How does a small helical protein hold on to a surface that is partly greasy, partly polar and partly charged? Nonpolar patches need covering, while any polar group that gives up its water needs a new partner. The surface here belongs to a glutaredoxin domain-containing protein from diatoms (Bacillariophyta). All the structures and binding outcomes that follow are computed, and none is measured.

The target sequence is: MYHSLFIATLLSSCSAFAPSSTSIQRHATPSNVVVIGAPSHVRHSTQLSMSATNDKIQSLVDENPVLLFMKGSKLFPQCGFSNTACQILQSYNIDFHTVDVLADDEVRQGVKVFSDWPTIPQLYVCGEFIGGSDIMIEMYQSGELGEMIEKAKADMM

The starting binder, an 87-residue miniprotein, is: QKESDEEVDFIKDILKQLQEKEIKEKGVEGEDKKQAEKNLNVVLEAFKELIREAAKESPEARREMIAEMIANALMMILNIKEFLKPD

Modelled complex:
Amino acid sequence: MYHSLFIATLLSSCSAFAPSSTSIQRHATPSNVVVIGAPSHVRHSTQLSMSATNDKIQSLVDENPVLLFMKGSKLFPQCGFSNTACQILQSYNIDFHTVDVLADDEVRQGVKVFSDWPTIPQLYVCGEFIGGSDIMIEMYQSGELGEMIEKAKADMM
Amino acid sequence: QKESDEEVDFIKDILKQLQEKEIKEKGVEGEDKKQAEKNLNVVLEAFKELIREAAKESPEARREMIAEMIANALMMILNIKEFLKPD
């Protein structure tokens, strides 16, 4: 019941917030995330901007067996496509990680380049990009996503 | 089990009727209408599974999951234009 009150209350407000802060630490060189084929001056500028964001996205993908980039959070989805993706995953009764791209515009734009996929939400399972909401719906209805999630659940234990 | 599914199916039907009214009132047409219907149907089917699992735990867990289904569906229905905006 109080879950319902939370959802209704928050639909009237924007959850926009601050850019992510960077902590001091040693960073690996981002050699694996560079897009090949851009002009060198554009590639250099893009690489500097995208390298830090790609490292962050890669870390999230590597650290979380089931990862969903979405608009909003599990409790307060901000988009029907993100809500649908989130509810599909919740039906499998798993612990999955979500990243609210409305909280960080660099991640929002960067994950589209990272996956070469133009929309949110985006699902990653065991480090591999699976697809967006339409692909998730299709795989949910076929049972294919359920099988993939069951394998990921076994690896989480 | 059978009784549980019948109640949930009745609620799902009401929610689908509410969406149909909202679609008409807001003038949602074409691909947006199809997408809204597909999204709600998938969410309701996902919740039906969660409700069945919750019923195994307790009647209270079942009731809470039904309330979550209704709240989530109403959020989608009442904010249909906002929730269909592409990225």

The binder's second helix lies across target Phe81, Thr84, Gln87, Ile88, Ile137 and Tyr140. Its third helix meets target Gly80 and Asn83, and its last residue, Asp87, sits among target Lys71, Arg108 and Lys112. Every substitution is made in the binder, and each candidate is built from and compared with the incumbent, the best design so far.

Does the Asn39→Leu candidate gain or lose affinity for the target? It is predicted to gain a great deal. Asn39, on the second helix, only grazes target Gly80, Phe81, Thr84 and Ile137, whereas leucine settles against Gly80, Phe81 and Thr84. A ring, a methyl group and a bare stretch of backbone probably suit a hydrocarbon better than an amide that must shed water. This candidate becomes the incumbent.

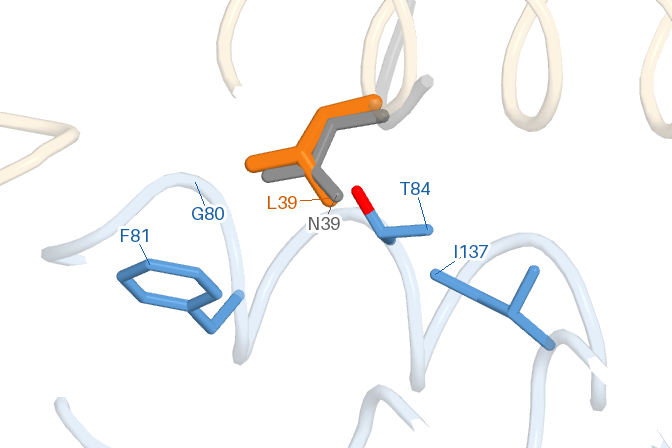
Asn39→Leu beside target Gly80, Phe81, Thr84 and Ile137, with the old side chain gray, the new one orange and target residues blue. These views use one predicted model apiece and draw its polar contacts as dashes; a bond that most other predictions lack is treated as absent in the text.

Does Asp87→Met damage binding? It does, severely, according to the prediction. The binder's Asp87 forms salt bridges with target Lys71, Arg108 and Lys112 and rests against Ile120. With methionine, the binder cannot be placed with confidence. The likely reason is that a neutral side chain cannot replace a carboxylate within a positive cluster. Asp87 stays.

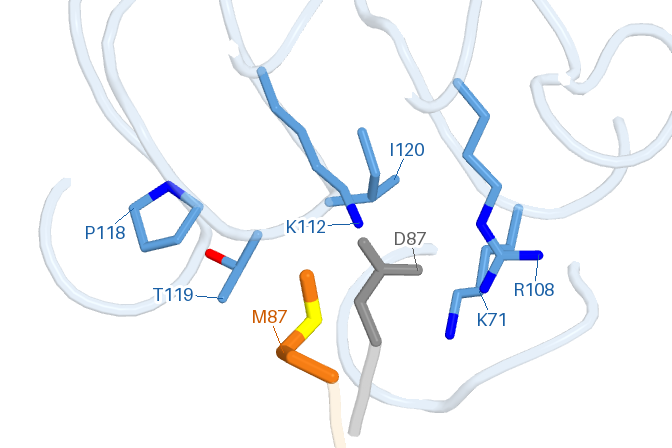
Asp87→Met, laid onto the earlier pose, near target Lys71, Arg108, Lys112 and Ile120.

What is the expected binding outcome of Glu53→Arg? Probably improved binding. Glu53, far along the second helix, has no lasting contact with the target. Arginine hydrogen-bonds to the backbone of target Gln90 and Ser91 and lies against Asn93. Carbonyl oxygens near the end of a helix welcome donors, which arginine supplies and glutamate cannot. Although the binder's Asn72 and Met75 lose some contact, Arg53 is carried forward.

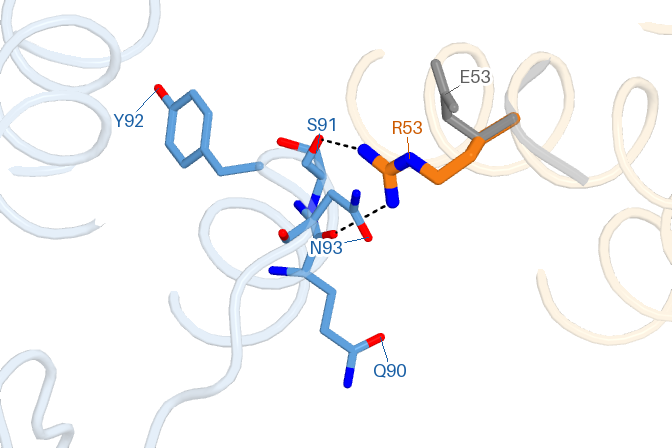
Glu53→Arg near target Gln90, Ser91 and Asn93, with the old binder laid onto the new pose.

What does Met75→Gln do to the strength of the complex? In the model, it weakens it greatly. Met75, on the third helix, only brushes target Pro77 and Asn83 in the incumbent, yet the glutamine candidate has no reliable pose. Such light contacts do not explain the loss, though this spot may need a nonpolar side chain. Met75 is kept.

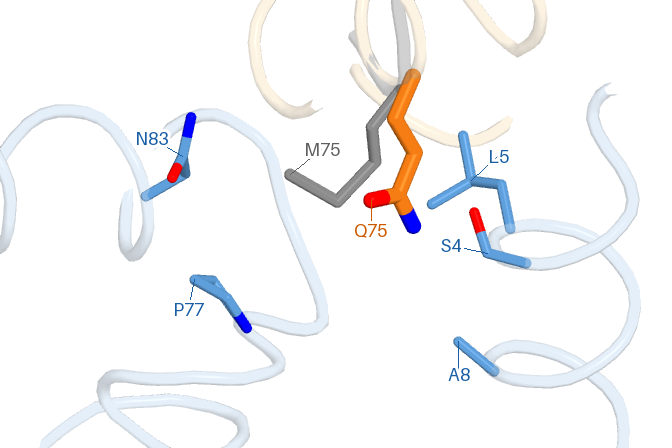
Met75→Gln, laid onto the earlier pose, near target Ser4, Leu5, Ala8, Pro77 and Asn83.

Is affinity gained or lost with Leu50→Phe/Arg53→Gln/Glu82→His? Much of the predicted affinity is lost. Leu50 touches target Gln90 and Ser91, but phenylalanine keeps only Ser91. Gln53 gives up arginine's contacts, and His82, replacing a third-helix glutamate with no steady partner, just reaches target Gln78. The hydrogen bond from the binder's Ala46 backbone to target Tyr140 also disappears. The blame cannot be assigned to any one substitution, and none is kept.

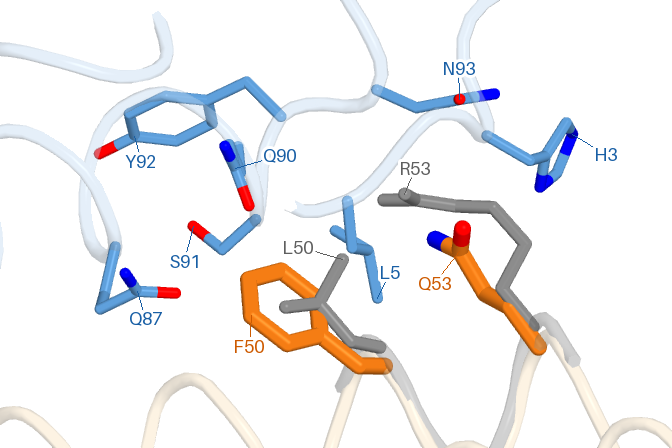
Leu50→Phe/Arg53→Gln near target Gln87, Gln90, Ser91 and Asn93.

Does binding suffer from Leu74→Glu? It is predicted to suffer badly. Leu74, on the third helix, makes no steady contact with the target, but glutamate leaves the binder without a convincing pose. No lost contact accounts for this. Perhaps leucine supports the binder's own fold, where a charge would be costly. The incumbent stands.

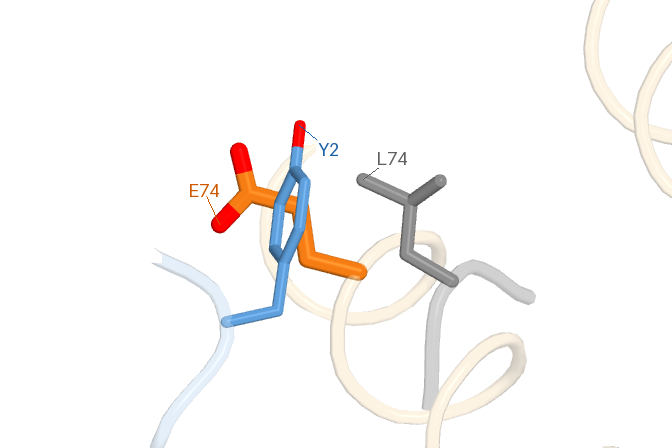
Leu74→Glu, laid onto the earlier pose, with target Tyr2.

What should we expect from Glu45→Gln? Probably unchanged binding. Glu45, on the second helix, skims target Tyr140, and glutamine lies more fully against it. The side chains are similar in size, and neither the charge nor the added contact seems to matter much. With no clear advantage for glutamine, Glu45 remains.

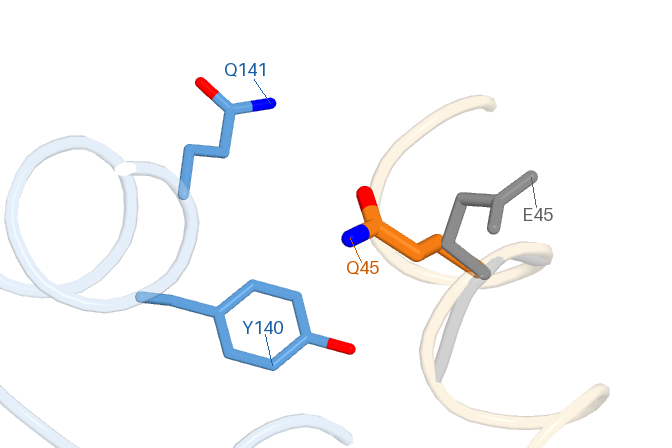
Glu45→Gln beside target Tyr140 and Gln141.

How does Leu39→Val affect the strength of the complex? It weakens the modelled complex sharply. Leucine covers target Gly80, Phe81 and Thr84, while valine makes only glancing contact with Thr84 and Ile137. The salt bridge between binder Lys38 and target Asp134 also goes, although binder Gln35 gains a hydrogen bond to that aspartate. Being nonpolar is apparently not enough, since valine is shorter and also less comfortable in a helix. Leu39 stays.

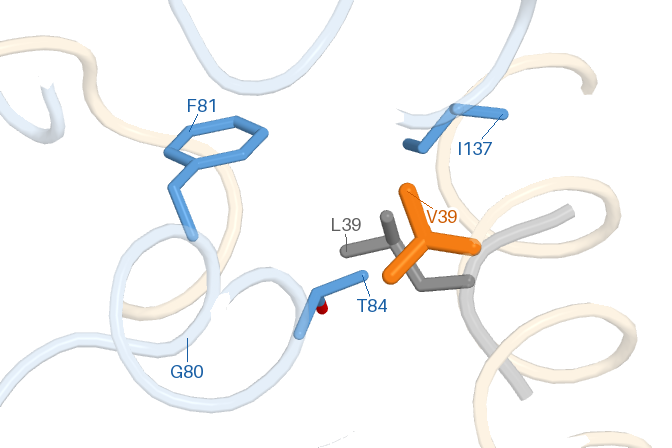
Leu39→Val beside target Gly80, Phe81, Thr84 and Ile137.

Does the Asn72→Glu candidate gain or lose affinity? Its predicted affinity falls steeply. Asn72, on the third helix, hydrogen-bonds to target Asn83, and so does glutamate. Nearby, the binder's Phe83 trades contact with target Gln78 for contact with Asn83. These small changes leave the size of the loss unexplained, though extra length or negative charge may fit poorly here. The candidate is dropped.

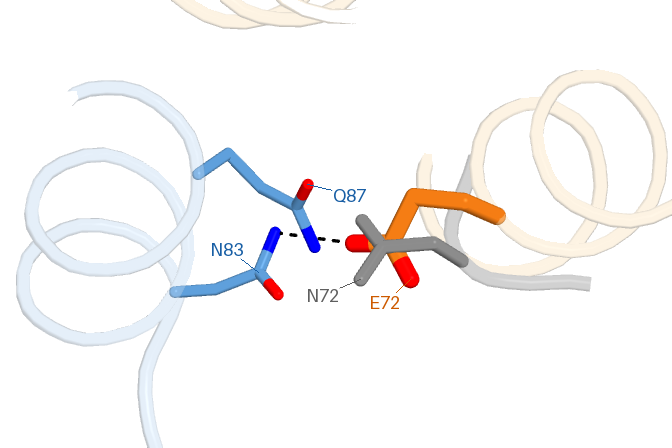
Asn72→Glu beside target Asn83 and Gln87.

Does Met76→Leu harm binding? It does, in the prediction. Met76, also on the third helix, lightly touches target Gly80, Asn83 and Thr84. Leucine keeps faint contact with Gly80 and Asn83 but not Thr84, while binder Asn72 regains contact with target Gln87. The differences are subtle, but a flexible, unbranched chain may fit this space better than a branched one. Met76 is retained.

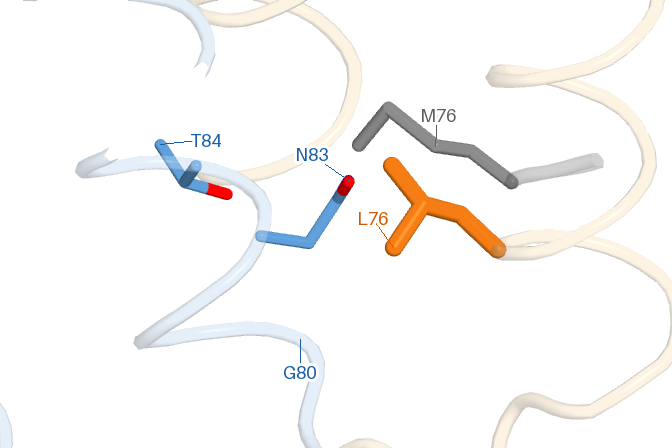
Met76→Leu beside target Gly80, Asn83 and Thr84.

What outcome is expected for Asn72→Leu? Probably much diminished binding. Leucine cannot make asparagine's hydrogen bond to target Asn83, and it only grazes that residue and Gln87. The links from binder Lys38 to target Asp134 and from binder Ala46 to target Tyr140 vanish too. Since glutamate keeps the hydrogen bond and also fares poorly, the position seems to favor a short, neutral amide specifically. Asn72 stays.

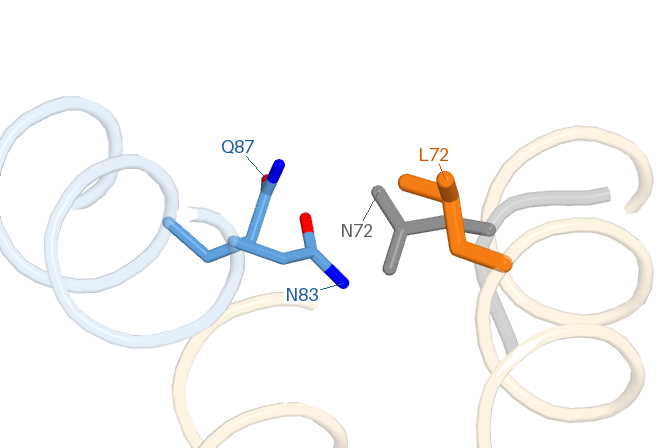
Asn72→Leu beside target Asn83 and Gln87.

What does Leu39→Gln/Glu49→Leu/Phe83→Trp do to the complex? It is computed to weaken it greatly. Of leucine's partners, Gln39 keeps only target Phe81. On the same helix, position 49 moves from target Ser91 to Tyr140 and Gln141. The binder's Phe83 lies along target Gln78, Cys79 and Gly80, with a backbone hydrogen bond to Gly80, and tryptophan exchanges all of this for contact with Phe81. The whole pose shifts. A polar residue at 39 and a bulkier ring at 83 are both plausible causes, but their effects cannot be separated. The incumbent is unchanged.

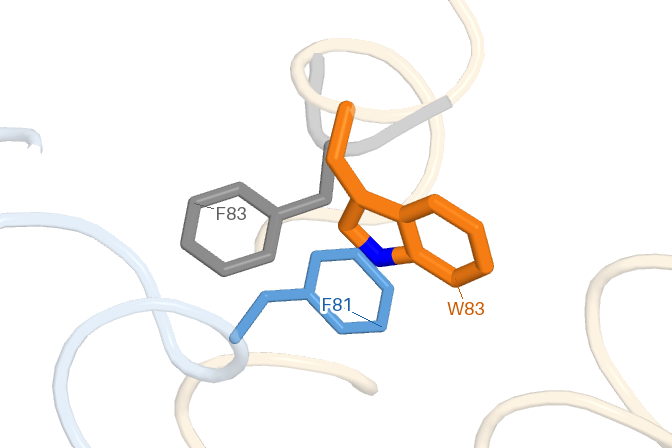
Phe83→Trp beside target Phe81, with the old binder laid onto the new pose.

Does Gln35→Met/Leu50→Arg/Ile80→Val raise or lower affinity? It raises the predicted affinity. Met35, on the second helix, meets target Phe81 as glutamine does, but with a less polar chain. Arg50 keeps leucine's contacts with target Gln90 and Ser91 and adds hydrogen bonds to Gln87 and Gln90. Binder position 80, on the third helix, has no steady target contact either way. The salt bridge from binder Lys38 to target Asp134 is lost, so it appears dispensable. Arginine's new bonds are an attractive explanation, but the credit belongs to the whole set, which passes into the new incumbent.

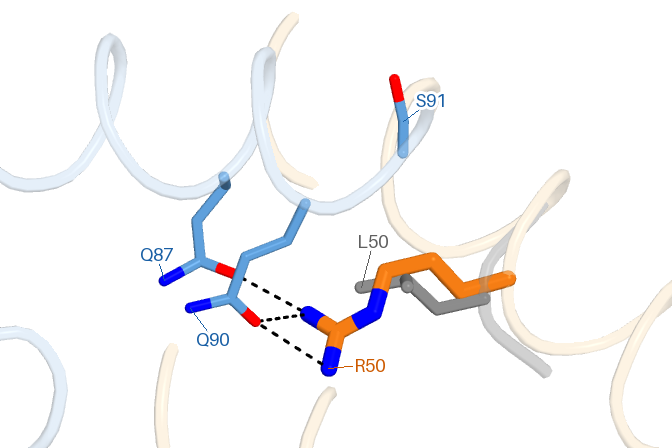
Leu50→Arg beside target Gln87, Gln90 and Ser91.

Is Glu45→Thr/Arg53→Gln/Met76→Ile damaging? It is, and predicted binding declines. Thr45 sits closer against target Tyr140 than glutamate does. This time Gln53 preserves arginine's hydrogen bond to the target Ser91 backbone and its contact with Asn93. Ile76 loosens methionine's contact with target Asn83, and binder Asn72, Met75 and Phe83 each lose some contact. That pattern suggests a less snug third helix and echoes the leucine result at 76, without isolating a cause. These substitutions are discarded.

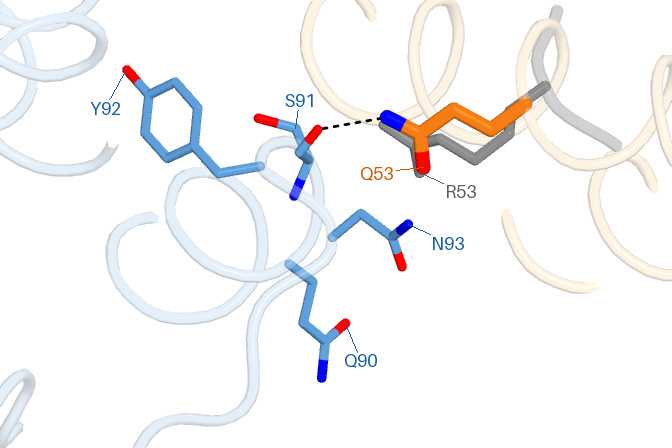
Arg53→Gln near target Gln90, Ser91 and Asn93.

What is the likely outcome of Ala46→Pro/Arg53→Lys/Met75→Gln? Much poorer binding is predicted. Ala46, in the middle of the second helix, touches target Gln87 and hydrogen-bonds through its backbone to Tyr140. Proline, which tends to bend helices, touches Ser91 instead, and binder Arg50 slips from target Gln90 and Ser91. Lys53 keeps arginine's charge but finds no stable partner. Gln75 swaps methionine's packing against target Pro77 and Asn83 for a hydrogen bond to the Pro77 backbone. It has already fared badly alone, though any of these substitutions could contribute. None is carried forward.

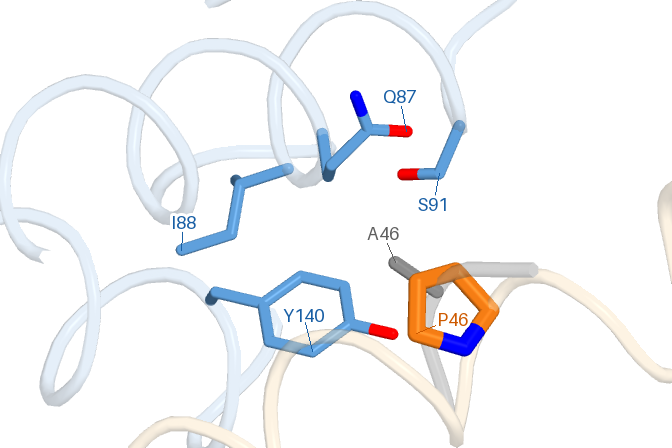
Ala46→Pro near target Gln87, Ile88, Ser91 and Tyr140.

The best design overall carries Gln35→Met/Asn39→Leu/Leu50→Arg/Glu53→Arg/Ile80→Val. It has a confidently modelled interface and is predicted to bind far better than the starting binder.

Its sequence is: QKESDEEVDFIKDILKQLQEKEIKEKGVEGEDKKMAEKLLNVVLEAFKERIRRAAKESPEARREMIAEMIANALMMILNVKEFLKPD

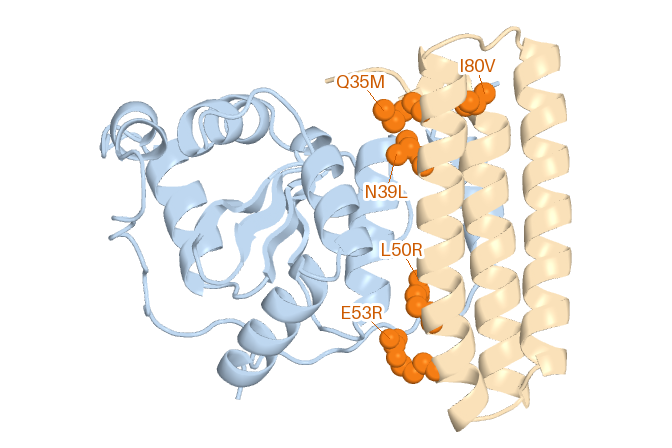
The final complex, with the target pale blue, the binder pale orange and the side chains that differ from the start shown as orange spheres.

What, then, does this target want? Around target Gly80, Phe81 and Thr84, the predictions favor a nonpolar side chain with enough reach, best supplied here by binder Leu39. Binder Met35, Val42, Val43 and Ala46 continue that covering toward target Ile88, Ile137 and Tyr140, although they have not been varied singly. At the polar end, around target Gln87, Gln90 and Ser91, long hydrogen-bond donors are favored: arginine at binder position 53 and, with less direct evidence, at 50.

On the third helix, the predictions favor a short, neutral amide at 72 facing target Asn83, and methionines at 75 and 76. The best design also keeps Phe83 against target Cys79 and Gly80. At the binder's tip, the acidic Asp87 is preferred for target Lys71, Arg108 and Lys112. The predictions argue against removing that charge, shortening Leu39, branching position 76, or putting polar groups at 74 and 75, even though those positions make little visible contact. Proline at 46 and tryptophan at 83 are suspect too, but appear only alongside other substitutions.